# A nanobody against ribosomal protein uS8

Target, small ribosomal subunit protein uS8 from Pseudomonadota: MSMQDPIADMFTRVRNAQQRLKPFVLCPKTNYKATILDVLAREGFINGYETVEMDGKPQLKIQLKYHDGQSVIHKISRVSKPSLPVYAAFDDMEPVCNGLGIRIISTSNGLMSDRELRALHADKKTKLGGEVVGEVL

Starting nanobody (VHH): QVQLVESGGGLVQAGGSLRLSCAASGSDFSFTRAGWYRQAPGKQRELVAAIWDNGSTVYADSVKGRFTLSRDNAKNTVYLQMNSLKPEDTAVYYCNVVRGGSYWGQGTQVTVSS

Modelled complex:
Amino acid sequence: MSMQDPIADMFTRVRNAQQRLKPFVLCPKTNYKATILDVLAREGFINGYETVEMDGKPQLKIQLKYHDGQSVIHKISRVSKPSLPVYAAFDDMEPVCNGLGIRIISTSNGLMSDRELRALHADKKTKLGGEVVGEVL
Amino acid sequence: QVQLVESGGGLVQAGGSLRLSCAASGSDFSFTRAGWYRQAPGKQRELVAAIWDNGSTVYADSVKGRFTLSRDNAKNTVYLQMNSLKPEDTAVYYCNVVRGGSYWGQGTQVTVSS
Repeated sequence: MSMQDPIADMFTRVRNAQQRLKPFVLCPKTNYKATILDVLAREGFINGYETVEMDGKPQLKIQLKYHDGQSVIHKISRVSKPSLPVYAAFDDMEPVCNGLGIRIISTSNGLMSDRELRALHADKKTKLGGEVVGEVL
Repeated sequence: QVQLVESGGGLVQAGGSLRLSCAASGSDFSFTRAGWYRQAPGKQRELVAAIWDNGSTVYADSVKGRFTLSRDNAKNTVYLQMNSLKPEDTAVYYCNVVRGGSYWGQGTQVTVSS
């Protein structure tokens, strides 16, 4: 069966690996997945990632982050799906868990967190927004 | 391992200018995204400006037209030219570089007096 939502698959792999306290998880590589991981890394939810080859196919090796034996990521959820895209104007979004979490937003400039977008556009009440890729807490 | 060295901060009067530098160490260094963040006392760290490897840039509305972000790939350095500085620009400025991981500088203080 073909993968219908590769982003949801990556999030599920991360979630399952953290529940088993694994140091890393592998996921088939795409550039779009890597841009999502860039957001997670700079927001402090993972230690990073690297490209590795496995059976001739490129994989993302996602380095999971823990604090006091517990995963730094408490919840990771797909919001926008290929079958049901979700778009949001930034002005309508409440911070995730009082700012402890983030939303990953696809914008014309690239993928950013809602925390970053809030800081960039604090003075504007425009139709700034984008597709809500996921939420992370 | 990427180590970041920030410089160029200091005390300046309102209307003045400063140029922040963030130099990355390591052979074959490149980044997918680099940016400057700032944190004023009692506030959360916030994004000021960022540049992606394809040249796309973003600026906070509060700094547009006054701050200019640029890069020198030969020196693995990112610059933030800050002009027409205001007291509300006072903060610790942090460089962030992303390449498979997220790397942060130690921060440089910028203080703008009236």

Residues are numbered sequentially along each chain, not by an antibody scheme. Every structure and binding outcome here was predicted by computation, and none was measured.

The site spanned the target's helix carrying D38 and R42, the strand around Y49, and the stretch from N109 through E116 and L120 into the following loop. The nanobody's CDR1 and CDR3 met the D38 helix, CDR2 lay against N109 and M112, and framework residues covered E116 and L120. Each trial was built on, and compared with, the best design up to that point, called the parent.

## The target's D38 helix and L120

Trial 1 made V98T in CDR3, and predicted affinity rose. Valine had packed against the target's D38 and R42, while threonine kept only D38 in this model. Swapping a methyl for a hydroxyl may have suited these charged surroundings, although no new hydrogen bond appeared. T98 was carried forward.

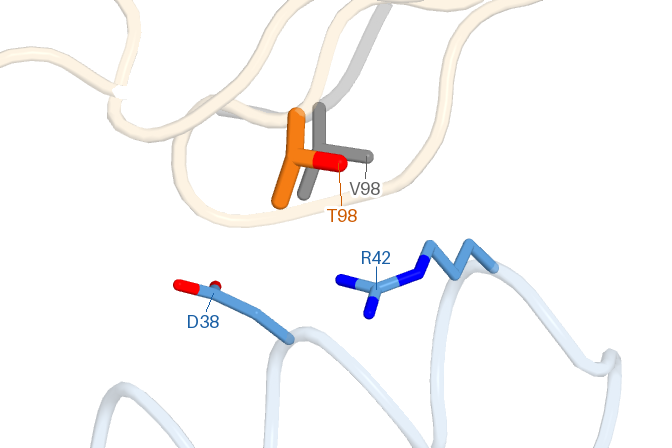
V98T near target D38 and R42, with the old side chain gray, the new one orange and target residues blue. The close-ups each come from a single predicted structure, whose polar contacts are dashed; the text follows the consensus of the predictions, so the two can differ.

Trial 2, Y59P in CDR2, was predicted to bind far worse. The tyrosine had only grazed the target's L120, yet the variant could not be placed reliably. Proline restricts the backbone and lacks an amide hydrogen, so it may have distorted this part of the nanobody. The parent stayed.

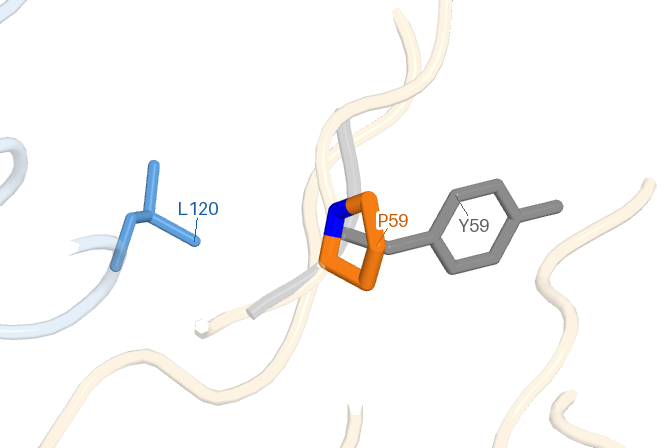
Y59P beside target L120.

Trial 3 combined T32R/Y59L and outperformed the parent in silico. In CDR1, threonine's hydrogen bond to the target's D38 gave way to an arginine salt bridge, with added packing on T35. L59, like the tyrosine, only brushed L120. Charge pairing was a plausible source of the gain, but neither substitution was tested alone. Both were kept.

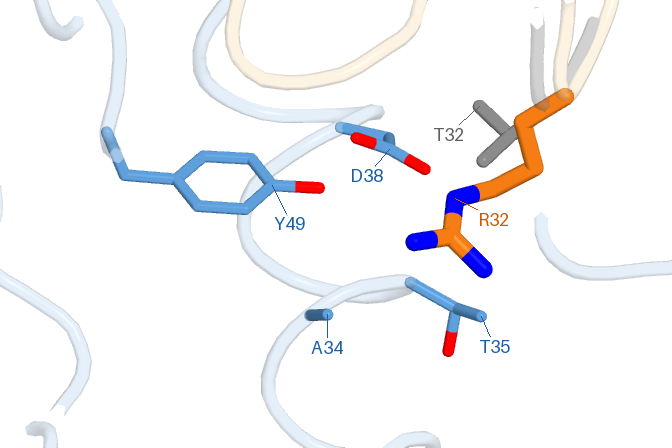
T32R with target A34, T35, D38 and Y49.

Trial 4 introduced S102A in CDR3, which ranked higher and became the parent. Serine and alanine both packed on the target's A41 and R42, so the contacts did not explain the difference. A methyl group may simply have suited that spot better than a hydroxyl with no partner.

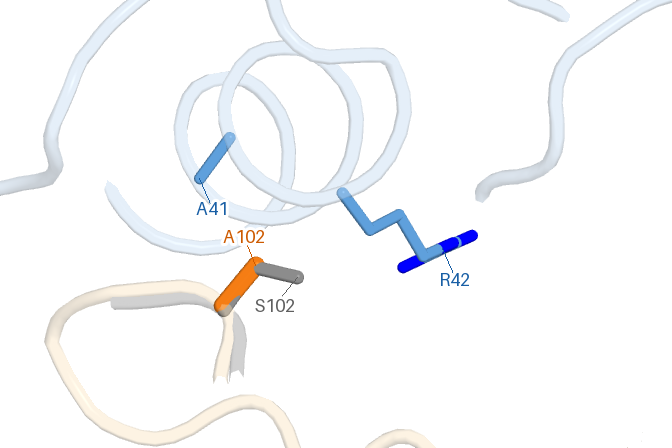
S102A against target A41 and R42.

## The target's N109 loop and charged residues

Trial 5 tried S56P/V58I in CDR2, and the result was expected to be a weaker binder. Proline lost serine's hydrogen bond to the target's N109. Isoleucine kept valine's packing on N109 and L120 and also reached M112. Elsewhere, the nanobody's T98 lost a contact with R42 that it had in this parent. The extra packing brought no net benefit, and the pair was dropped.

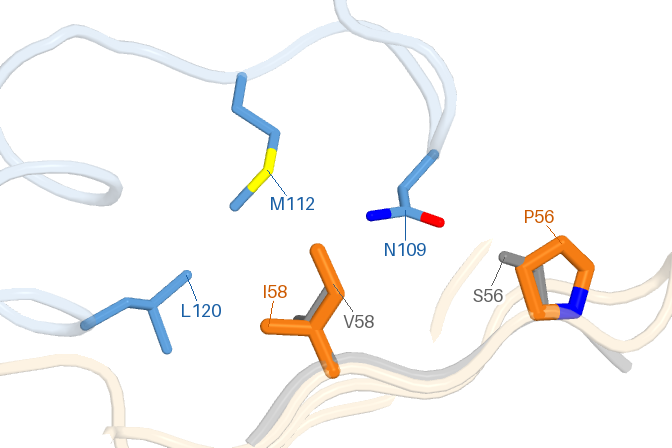
S56P/V58I with target N109, M112 and L120.

With R33N/G100V in trial 6, predicted affinity fell sharply, and no dependable pose emerged. The nanobody's R33 had formed a salt bridge with the target's E116 while packing on R42, despite their like charges. G100 had made a backbone hydrogen bond to the target's Y49. Asparagine removed the charge and valine may have crowded the backbone pairing, so either could have been responsible. Neither was kept.

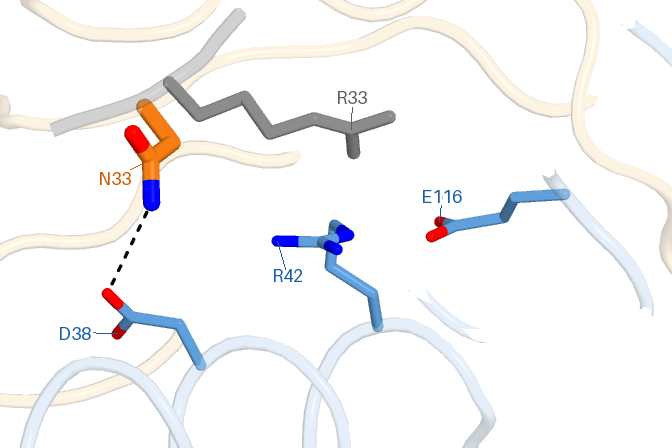
R33N with target D38, R42 and E116.

Trial 7, R32L/L59M, underperformed in silico and was set aside. Leucine still packed on the target's T35 and D38 but could not form arginine's salt bridge. Methionine remained as marginal to L120 as leucine had been. This pointed to the lost charge, without isolating it.

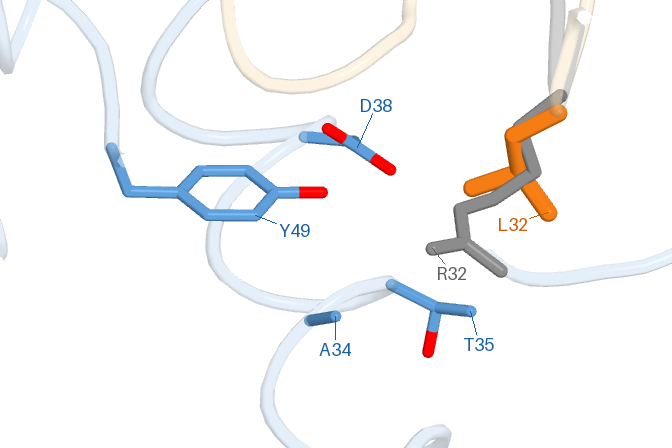
R32L with target A34, T35, D38 and Y49.

Trial 8 paired S56P/N96H and ranked about level with the parent, which was retained. P56 packed on the target's N109 instead of hydrogen bonding to it, and H96 in CDR3 rested on R42, which asparagine had hardly reached. The nanobody's R32 gained a hydrogen bond to N31 and packing on D38, while A102 lost R42. Proline was therefore tolerable here: either V58I had caused the decline in trial 5, or H96 offset a cost of proline.

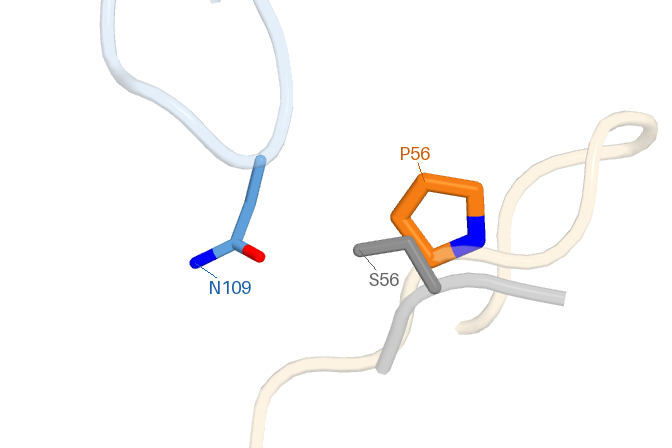
S56P beside target N109.

## The target's Y49 strand and the neighboring helix

Trial 9 made T98S/G101Y in CDR3 and was predicted to bind better. G101 had merely skimmed the target, whereas tyrosine packed along N47, G48 and E50 and hydrogen bonded to E50. S98 kept threonine's contact with D38 but not with R42. The nanobody's R32 also gained hydrogen bonds to N31 and T35 and packing on A34. Better coverage of the strand could explain the gain, though the substitutions were not separated. Both entered the parent.

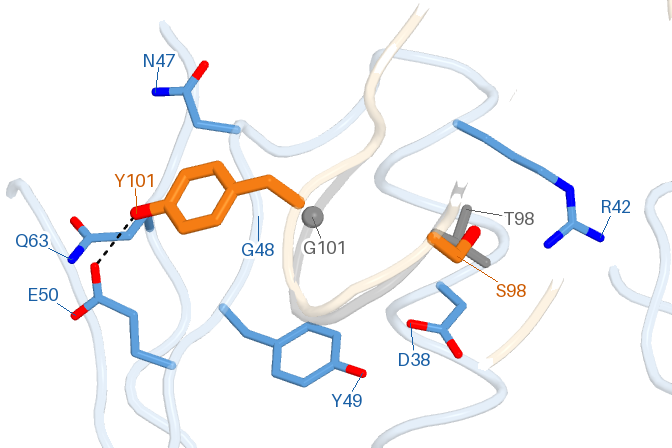
T98S/G101Y with target D38, R42, N47, G48, Y49 and E50.

In trial 10, S98G ranked far lower and was discarded. Serine had packed on the target's D38, and with glycine the complex had no trustworthy pose. Removing the side chain may have left a gap or made CDR3 too flexible.

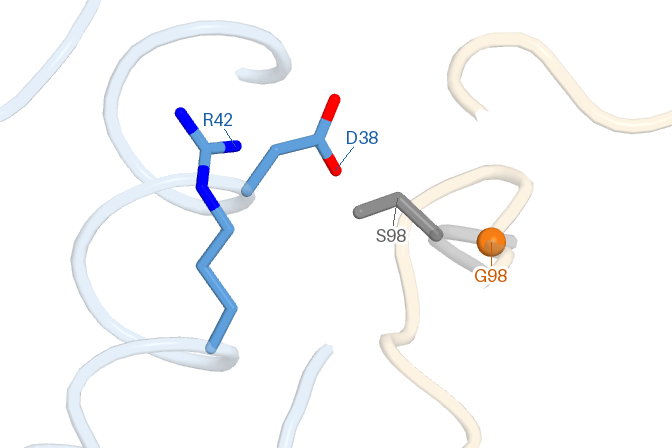
S98G laid onto the parent's pose, with target D38 and R42.

Trial 11, R32L/R33K, was expected to be a much weaker binder and gave no reliable placement. Leucine could supply neither R32's salt bridge to the target's D38 nor its hydrogen bonds to N31, T35 and Y49. Lysine preserved R33's charge but perhaps not its fit between R42 and E116. The decline exceeded that of trial 7, hinting at a cost from lysine, although the parent had also changed. Both arginines stayed.

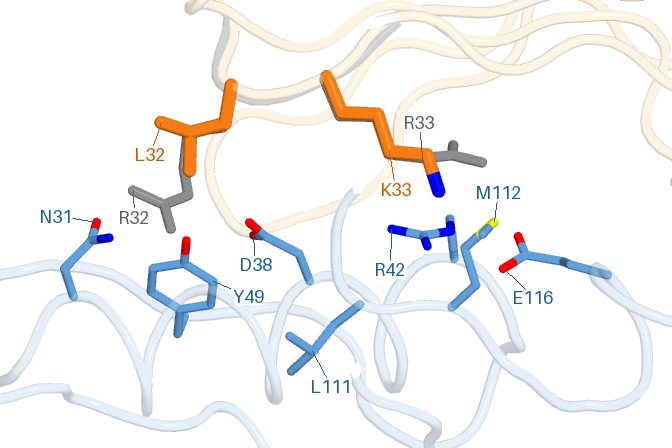
R32L/R33K laid onto the parent's pose, with target N31, D38, R42, Y49 and E116.

## The nanobody's CDR2 and CDR3

Trial 12 made T57A, leaving predicted affinity essentially unchanged. Both residues hydrogen bonded to the target's N109 through their backbone, which probably made the side chain dispensable. The parent kept T57.

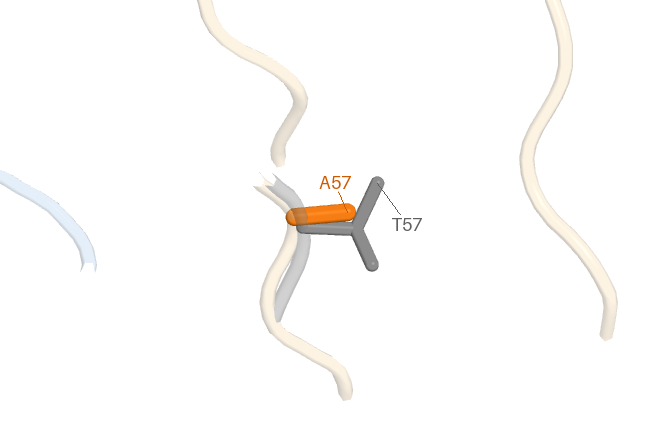
T57A, with no target residue close enough to be drawn.

Trial 13, S56G/Y101F, performed much like the parent in silico and was not adopted. Glycine gave up serine's hydrogen bonds and packing at the target's N109, and the neighboring T57 lost its backbone bond too. Phenylalanine lost the hydrogen bond to the target's E50 but kept the strand packing and reached Q63. Unless the effects cancelled, these hydrogen bonds contributed little.

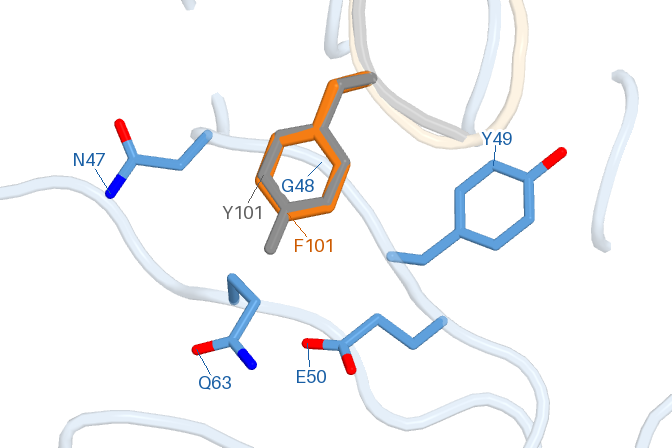
Y101F with target N47, G48, Y49, E50 and Q63.

Trial 14 brought in S98E/G100V, which was predicted to bind far worse and was not kept. No credible pose remained to show what replaced S98's packing on the target's D38 or G100's backbone bond to Y49. Glutamate would have put a negative charge beside D38, and valine may have crowded the strand. G100V had now appeared in two steep declines, but never alone.

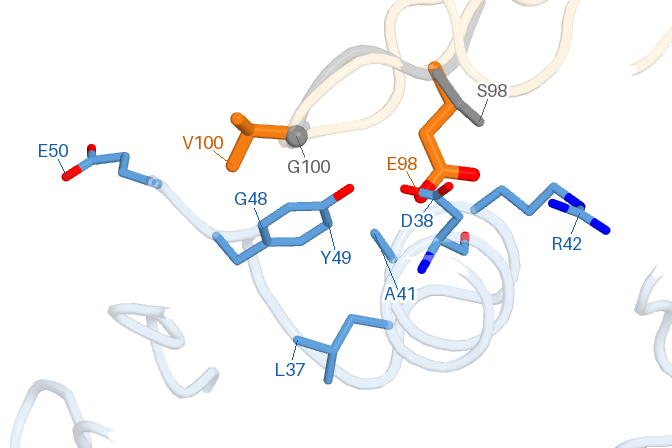
S98E/G100V laid onto the parent's pose, with target D38, A41, R42, G48 and Y49.

Trial 15, W52Y/T57N, ranked about the same as the parent and did not replace it. Tryptophan had packed on the target's N109, G110 and M112, while tyrosine kept G110 and hydrogen bonded to the backbone of L111. N57 lost the backbone bond to N109, and the nanobody's V58 lost M112. The new polar contact may have balanced these losses.

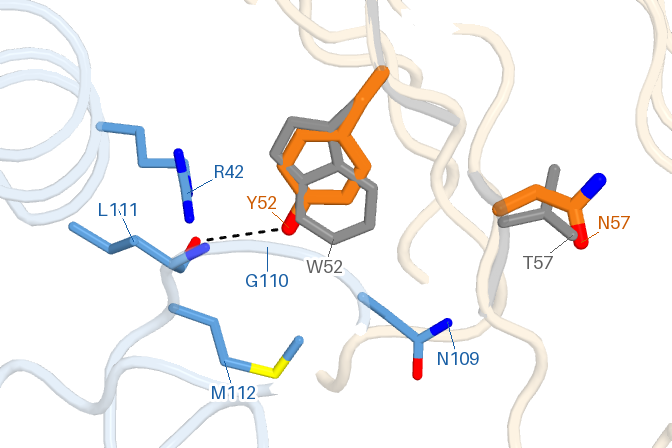
W52Y/T57N with target N109, G110, L111 and M112.

## The whole interface

The best design came from trial 9 and carried T32R/Y59L/V98S/G101Y/S102A. It ranked far higher than the starting nanobody, and its interface was predicted with confidence.

Final nanobody: QVQLVESGGGLVQAGGSLRLSCAASGSDFSFRRAGWYRQAPGKQRELVAAIWDNGSTVLADSVKGRFTLSRDNAKNTVYLQMNSLKPEDTAVYYCNVSRGYAYWGQGTQVTVSS

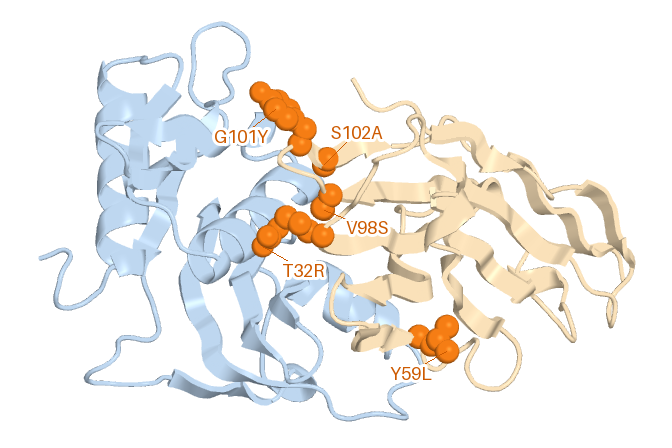
The final complex, with the target pale blue, the nanobody pale orange and side chains that differ from the start as orange spheres.

The predictions favored arginines at nanobody positions 32 and 33, paired with the target's D38 and E116. In CDR3 they favored a small hydroxyl side chain at 98 beside D38, glycine at 100 for backbone pairing with Y49, an aromatic ring at 101 along N47 to E50, and alanine at 102 against A41 and R42. Support for positions 32, 33, 100 and 101 came only from paired substitutions.

Nanobody positions 52, 56 and 57, around the target's N109 and G110, were more permissive, while V58 supplied nonpolar packing on M112 and L120. The framework contacts were never varied: Y37 hydrogen bonded to the target's E116, L47 and A60 packed on L120, and D61 and K64 engaged the loop around T126.

The clearest substitutions to avoid were proline at nanobody position 59 and glycine at 98, each predicted to be very damaging alone. Designs that replaced either arginine, or carried isoleucine at 58, glutamate at 98 or valine at 100, also ranked lower, though the individual cost of those changes remained uncertain.